The target is a bacterial phytanoyl-CoA dioxygenase: MGVCPVAEEHVRFYSENGYVQFKGFFSREEVAALGEALDQAVANKRERIIGQKGPVAENYALVFNQLVNLWTDYSAVKPYSFHPRLAESARRLAECRHVRIYHDHALIKPPGEKSRETNWHQDAPYWPMEPVGALSAWVAVDDVDLSNGCMQFIPGSHKYGRLEPIKLGVDGESIVDRMKQAGQPVGEPVVMDMPAGGVTFHHGCLFHYATPNRSDRPRRAFAIIYIPDYAVFRGGKEAAGAGDEMEAGKPWDHPLHPILAGEP

The starting binder is a nanobody: QVQLQESGGGLVQPGGSLRLSCIASGRTSSISFMGWFRQVPGKERTFVSGILWRSGFAYYVNSVKGRFTISRDRAKNTVYLQMNSLKPEDTAVYYCAANDSAPRERYWGQGTQVTVSS

Structure prediction before any mutation:
């Protein structure tokens, strides 16, 4: 378990750059156990691949496969989804009194020559909250580098706020290209290579990208999205399915969004 | 525990400017977030802008970005909202909020009316 590694210097870095990386957050033993739990969940849930229908859905499957809300069905995954060191880290980075979980998800990037990039995008356009202060912890279950779909970030791009979404799996869709066409400055990317057990935290509005997986094995990552206490539900649909049971303008107070760290 | 007092509202013509202030008093050491919400009669309060107390990182709803600027003075326990290029659609009661941005929290001011009309 260990002590939360987030210090004041990391909070300042996160505020300015929109991400922070810890290359040794978990031991290889800890993430190996997570990997086993994820492999079982994927084997049992193959039919619940999140995507679109038709040709776009086929291209999306080449980008990555994702399963959401694993903690609700898989007791072996839940200790990682609710991991107290991750949640407290997220709380400190978000500078809030408490964080709730939005959802967890497994992110499996398929290998081989047909594997596709996860093009430049923000997560926040899909999240029905205001302000967008939510952030993701991204846990490397396998070693990651440019050859197998590690993430890249554009430092400071979270400061643009929530922008129009792009559709992943649609050829030519890049939020970076859209910004450049609009004459907005876009910084240089940084690469988030790290061994298994490394973790990044990134702001929901941060521009990020992952290379294709050109290795011979699927690349597994596990992510948790945290909602800071100052964000309210904006209304509409949301991935956990609780949207009809919450009121717009109110806190995310629902059994599918429990507090994971900090005071109520 | 925390009391919030807004000031700076009023009547202004389209394209004009106003500056709202909100002073926090009481047990202010717990403040981690301060912000502004607004409410038009018959509608829910909606988020306008907020600031993380320690870092000063600012959030804006898209409709005000570029026109409104939030800032804080930690020594005075005060948050400010500079509202430029005001539009009739900005007409509302503006509420200061602290710590939790949730509308059910007890850390709300009484509100200050902003009216943008020719």
């Amino acid at each position: 378990m260990g002590v939360c590694p987030v210090a004041e210097e990391h909070v300042r870095f996160y505020s300015e750059n929109g991400y922070v990386q810890f290359k040794g957050f978990f031991s290889r033993e800890e993430v190996a156990a997570l990997g086993e739990a994820l492999d079982q969940a994927v084997a049992n849930k193959r039919e619940r691949i999140i995507g679109q229908k038709g040709p776009v859905a086929e291209n999306y499957a080449l980008v990555f496969n994702q399963l959401v809300n694993l903690w609700t069905d898989y007791s072996a995954v839940k200790p990682y989804s609710f991991h107290p060191r991750l949640a407290e880290s997220a709380r400190r980075l978000a500078e809030c009194r408490h964080v709730r979980i939005y959802h967890d998800h497994a992110l499996i990037k398929p290998p081989g020559e047909k594997s596709r990039e996860t093009n430049w995008h923000q997560d926040a356009p899909y999240w029905p909250m205001e302000p967008v202060g939510a952030l993701s912890a991204w846990v490397a279950v396998d070693d990651v580098d440019l050859s197998n779909g590690c993430m890249q970030f554009i430092p400071g791009s979270h400061k643009y706020g929530r922008l129009e979404p792009i559709k992943l799996g649609v050829d030519g869709e890049s939020i970076v290209d859209r910004m450049k066409q609009a004459g907005q400055p876009v910084g240089e990317p940084v690469v988030m290579d790290m061994p298994a057990g490394g973790v990044t935290f990134h702001h929901g509005c941060l521009f990020h990208y992952a290379t294709p997986n050109r290795s011979d094995r699927p690349r597994r990552a596990f992510a948790i999205i945290y909602i800071p206490d100052y964000a309210v539900f904006r209304g509409g649909k949301e991935a956990a399915g609780a949207g009809d049971e919450m009121e717009a303008g109110k806190p995310w107070d629902h059994p599918l969004h429990p507090i994971l760290a900090g005071e109520p | 525990q925390v009391q919030l007092q807004e000031s700076g509202g009023g009547l202004v013509q389209p394209g004009g400017s106003l500056r709202l202030s909100c002073i926090a008093s009481g047990r202010t050491s717990s403040i981690s977030f301060m912000g502004w919400f607004r409410q038009v009669p018959g509608k829910e309060r909606t988020f306008v802008s907020g600031i993380l107390w320690r870092s000063g990182f600012a959030y804006y709803v898209n409709s005000v970005k570029g026109r409104f600027t939030i800032s804080r003075d930690r020594a005075k326990n005060t948050v400010y909202l500079q509202m430029n290029s005001l539009k009739p659609e900005d007409t509302a009661v503006y509420y200061c909020a602290a710590n939790d941005s949730a509308p059910r929290e007890r850390y709300w001011g009484q509100g200050t009316q902003v009216t943008v009309s020719s």

The site consists mostly of target loops, including E95 to R97, E130 to G133 and Y230, along with helical H158 to Y160 and strand residue H203. Numbering runs sequentially along each chain rather than by an antibody scheme, and all mutations are in the binder. Every structure and outcome here is computed, and none has been confirmed by experiment.

In the binder's CDR2 loop, R54 forms a salt bridge with target E8, and F57 rests against target H158. What do R54H and F57Y do?

Prediction: The design scores far below the start and has no reliable pose. Histidine is shorter than arginine and mostly neutral, so it may forfeit the salt bridge, but the added hydroxyl at 57 could also be responsible.

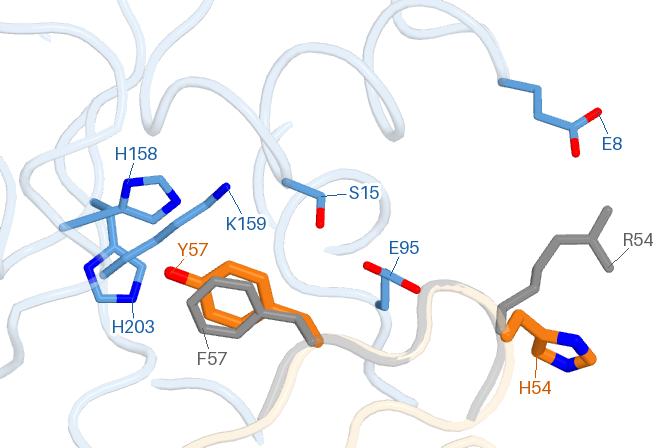
R54H and F57Y overlaid on the earlier pose near target E8 and H158, with old side chains gray, new ones orange and target residues blue. Only one of the repeated predictions is pictured each time, with dashes for its possible hydrogen bonds; a bond that most other predictions lack is treated as absent in the text.

Binder S32 in CDR1 grazes target E95 to R97, S101 in CDR3 grazes target D229, and F57 lies on target H158. How does the combination S32R, F57I and S101K fare?

Prediction: It is predicted to impair binding severely, leaving the pose uncertain. Two new positive charges near target R97 may be unwelcome, as may losing the flat ring at 57.

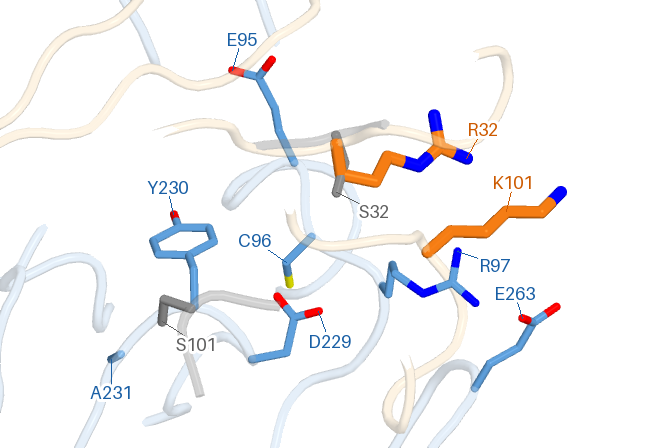
S32R and S101K on the earlier pose, near target E95, R97 and D229.

In CDR3, A102 just reaches target P251, while R104 makes a salt bridge with target D253. What follows from A102D and R104P?

Prediction: The design scores above the start, and both mutations are kept. D102 only brushes target P264, and P104 has no lasting contact, so the contacts do not explain the gain. Proline may favor a useful loop shape.

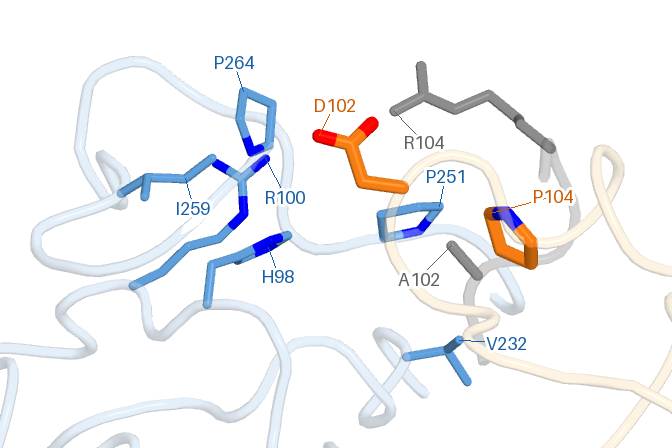
A102D and R104P, with target V232, P251 and P264.

In this new background, CDR3 residues S101, P103 and R106 make no persistent contact with the target. Do S101L, P103S and R106A change anything?

Prediction: Together they are predicted to improve binding, and all three carry forward. L101 packs against target C96 and R97, and both L101 and S103 form backbone hydrogen bonds to R97, while A106 makes no stable contact. The loop probably benefits from this new anchor.

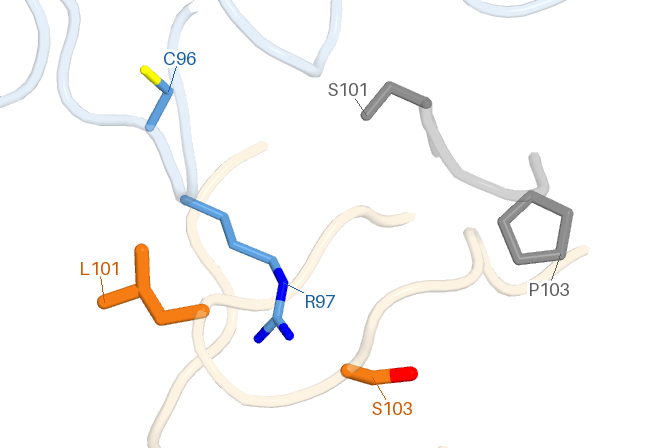
S101L and P103S beside target C96 and R97.

Back in CDR2, L52 packs against target E95 and Y230, and F57 against target H158. Y59 covers target P131 to G133 and hydrogen-bonds to H203. What happens with L52E, F57Q and Y59H?

Prediction: The design scores far below the best design so far, with no dependable pose. Three packing residues become more polar at once, and glutamate at 52 may repel target E95.

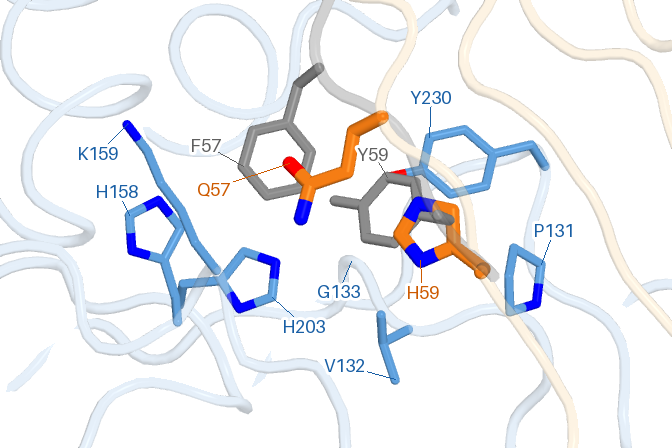
F57Q and Y59H, with target P131, H158 and H203.

Binder S32 lightly touches target E95, and A58 in CDR2 has no regular partner. What about S32T with A58K?

Prediction: This pair scores above the best design so far and joins the earlier retained mutations. Neither residue gains a contact. Elsewhere, binder D102 adds a backbone hydrogen bond to target R97, while L101 leaves target C96. Any benefit is probably indirect.

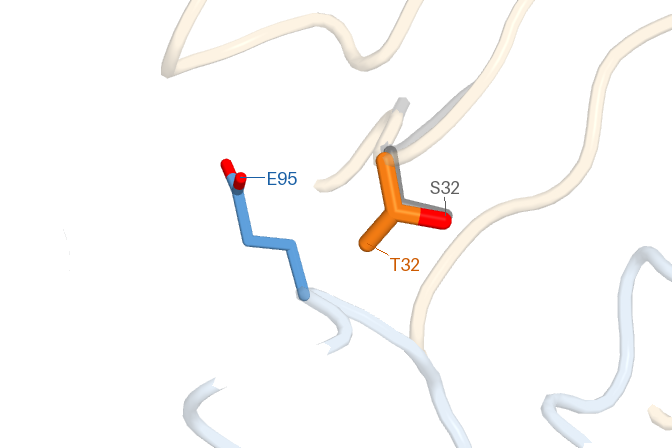
S32T next to target E95.

Binder S55 makes two hydrogen bonds to target E95, one involving backbone, while D102 and S103 make backbone bonds to target R97. How do S55G, D102F and S103P affect the design?

Prediction: They are predicted to impair binding greatly. G55 keeps only the backbone bond, and positions 101 to 103 all release R97. Binder N99 also leaves target Y230, although K65 gains a bond to the backbone of target K159. Glycine lacks serine's hydroxyl and proline lacks a backbone NH, so both anchors plausibly suffer.

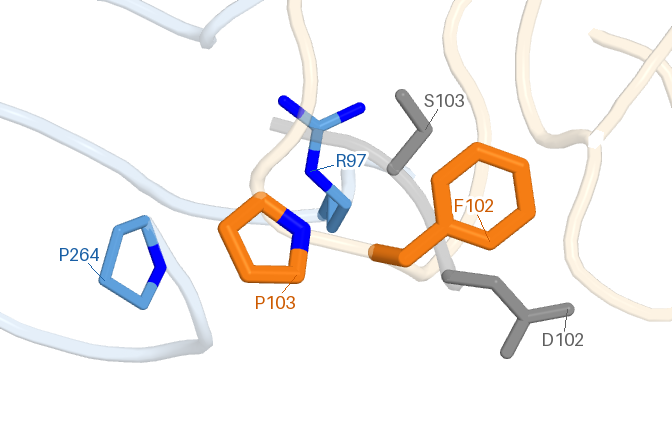
D102F and S103P, with target R97 and P264.

With S55 bonded to target E95, and L101 both packed against and bonded to target R97, what do S55R and L101S bring?

Prediction: The result scores far below the best design so far and cannot be placed with confidence. Arginine complements glutamate in charge but may be too long here, and serine gives up leucine's packing surface.

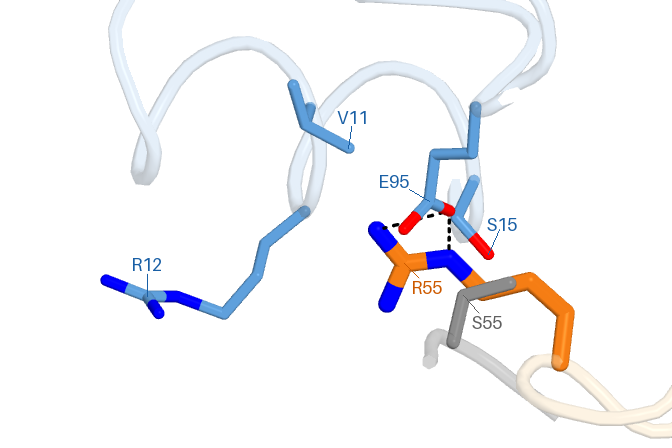
S55R near target R12, S15 and E95.

Binder D102 and S103 each hold target R97 through a backbone hydrogen bond. What is the effect of D102P and S103D?

Prediction: The pair is predicted to impair binding. Both bonds disappear, and the unchanged L101 loses R97 too. This suggests that the three residues depend on a shared loop conformation, which proline may distort.

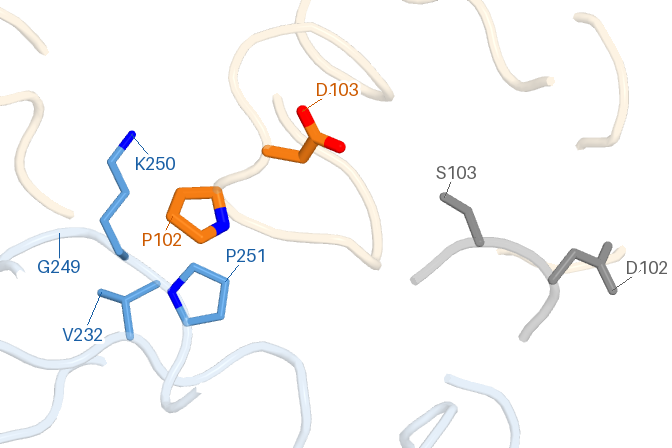
D102P and S103D, with target V232, K250 and P251.

In CDR1, F33 packs against target P131 and Y230, while binder R54 now only skims target E95. How do F33L and R54E score?

Prediction: They score far below the best design so far, and no trustworthy pose emerges. Leucine may cover the two target rings less well, or glutamate may be repelled by E95.

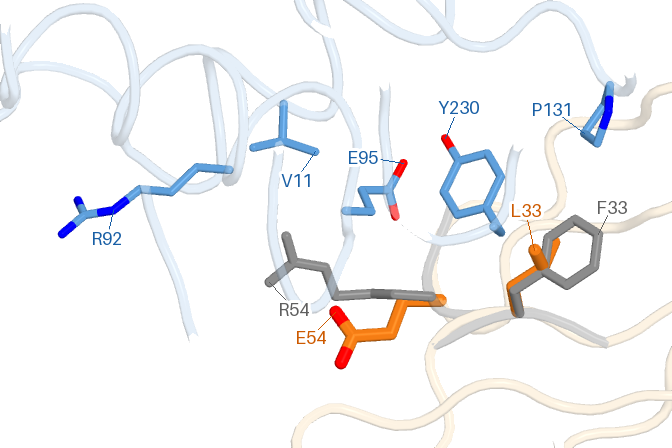
F33L and R54E on the earlier pose, near target E95, P131 and Y230.

Binder Y59 spans target P131 to G133 and bonds to H203, and S103 bonds to target R97. What comes of Y59H with S103Y?

Prediction: Predicted binding is heavily impaired, and the pose is unresolved. Histidine may fall short of H203, though a bulky residue at 103 could also upset CDR3.

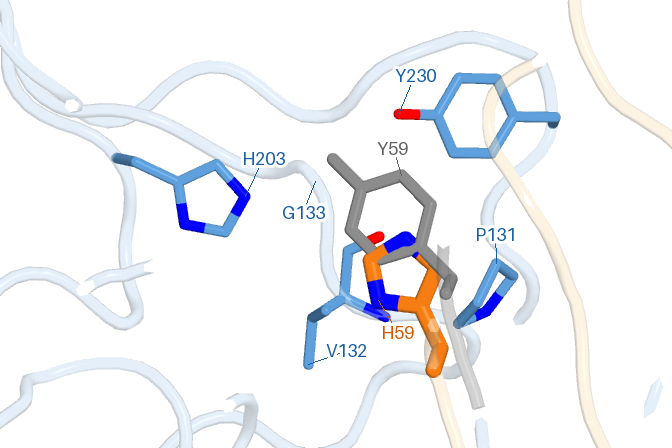
Y59H, with target P131 to G133 and H203.

Binder F33 and Y59 share target P131, with F33 also on target Y230 and Y59 bonded to target H203. What do F33W and Y59M produce?

Prediction: The design scores far below the best design so far. W33 keeps Y230 but loses P131. M59 packs against target P131, V132 and Y230, but loses G133 and the H203 bond. Binder N62 and N99 also lose target R162 and Y230, respectively. Hydrophobic bulk alone seems not to replace the original fit.

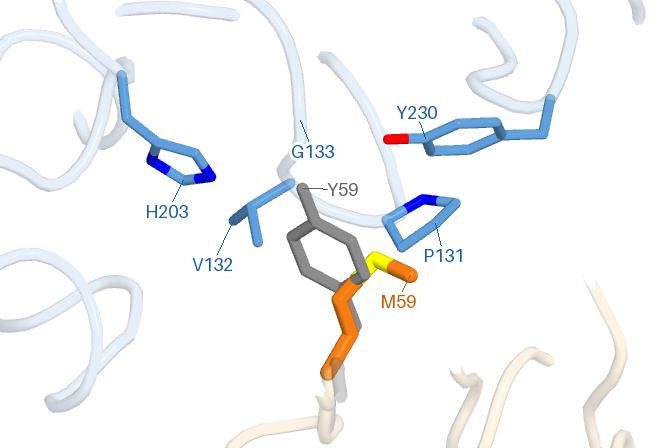
Y59M, with target P131, V132, H203 and Y230.

Binder T32 sits at the edge of target E95, to which S55 is doubly bonded. How do T32L and S55R perform?

Prediction: A large impairment of binding is predicted, with no credible pose. Both designs containing S55R behave this way, which is consistent with crowding near E95, although neither tests it alone.

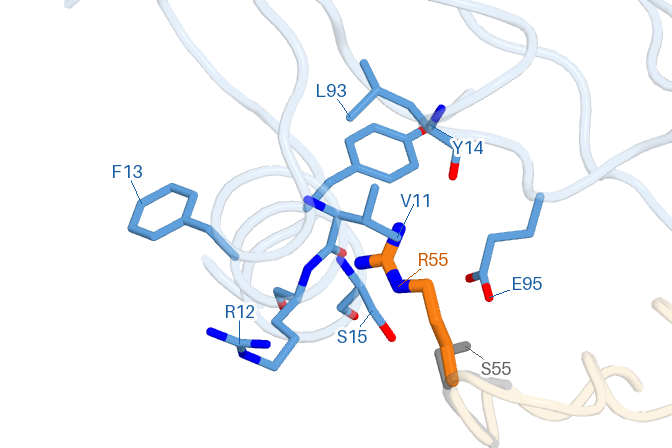
S55R on the earlier pose, near target R12, S15 and E95.

Binder S55 bonds to target E95, N99 in CDR3 rests on target Y230, and L101 holds target R97. What results from S55N, N99Y and L101E?

Prediction: The design scores far below the best design so far and lacks a clear pose. Larger residues at 55 and 99 may not fit, and glutamate may replace leucine's packing poorly despite R97's positive charge.

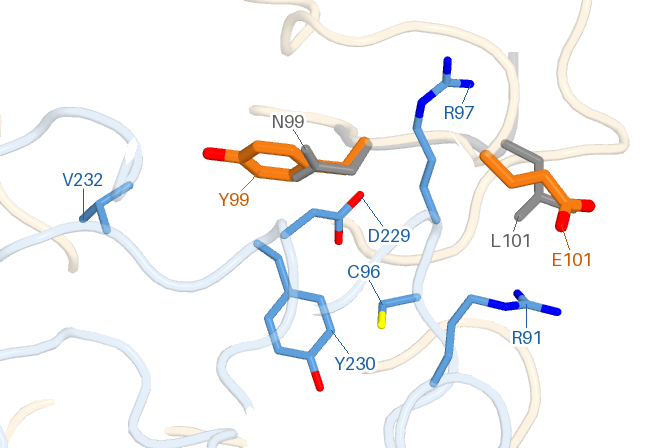
N99Y and L101E on the earlier pose, near target R97, D229 and Y230.

The best design overall carries S32T, A58K, S101L, A102D, P103S, R104P and R106A. It scores far above the start and has a confidently predicted interface: QVQLQESGGGLVQPGGSLRLSCIASGRTSSITFMGWFRQVPGKERTFVSGILWRSGFKYYVNSVKGRFTISRDRAKNTVYLQMNSLKPEDTAVYYCAANDLDSPEAYWGQGTQVTVSS

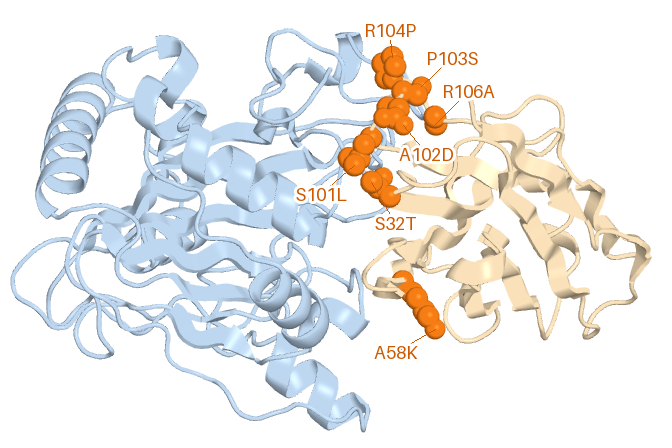
The final complex, with the target pale blue, the binder pale orange and the mutated side chains as orange spheres.

For this target, the predictions favor a fitted, largely aromatic binder surface: F33 on target P131 and Y230, L52 on E95 and Y230, F57 on H158, and Y59 across P131 to G133 with a hydrogen bond to H203. They also favor small, polar S55 at target E95, N99 against Y230, and a CDR3 in which L101 packs against target R97 while positions 101 to 103 make backbone bonds to it. Framework residues F47, N62 and K65, never varied, add contacts with target E130 and P131, R162 and Y160, respectively.

The predictions argue against replacing the aromatics at 33, 57 and 59, enlarging 55 or removing its hydroxyl, making 101 polar, or placing proline at 102 or 103. Because mutations always came in groups, these preferences are inferences from combinations.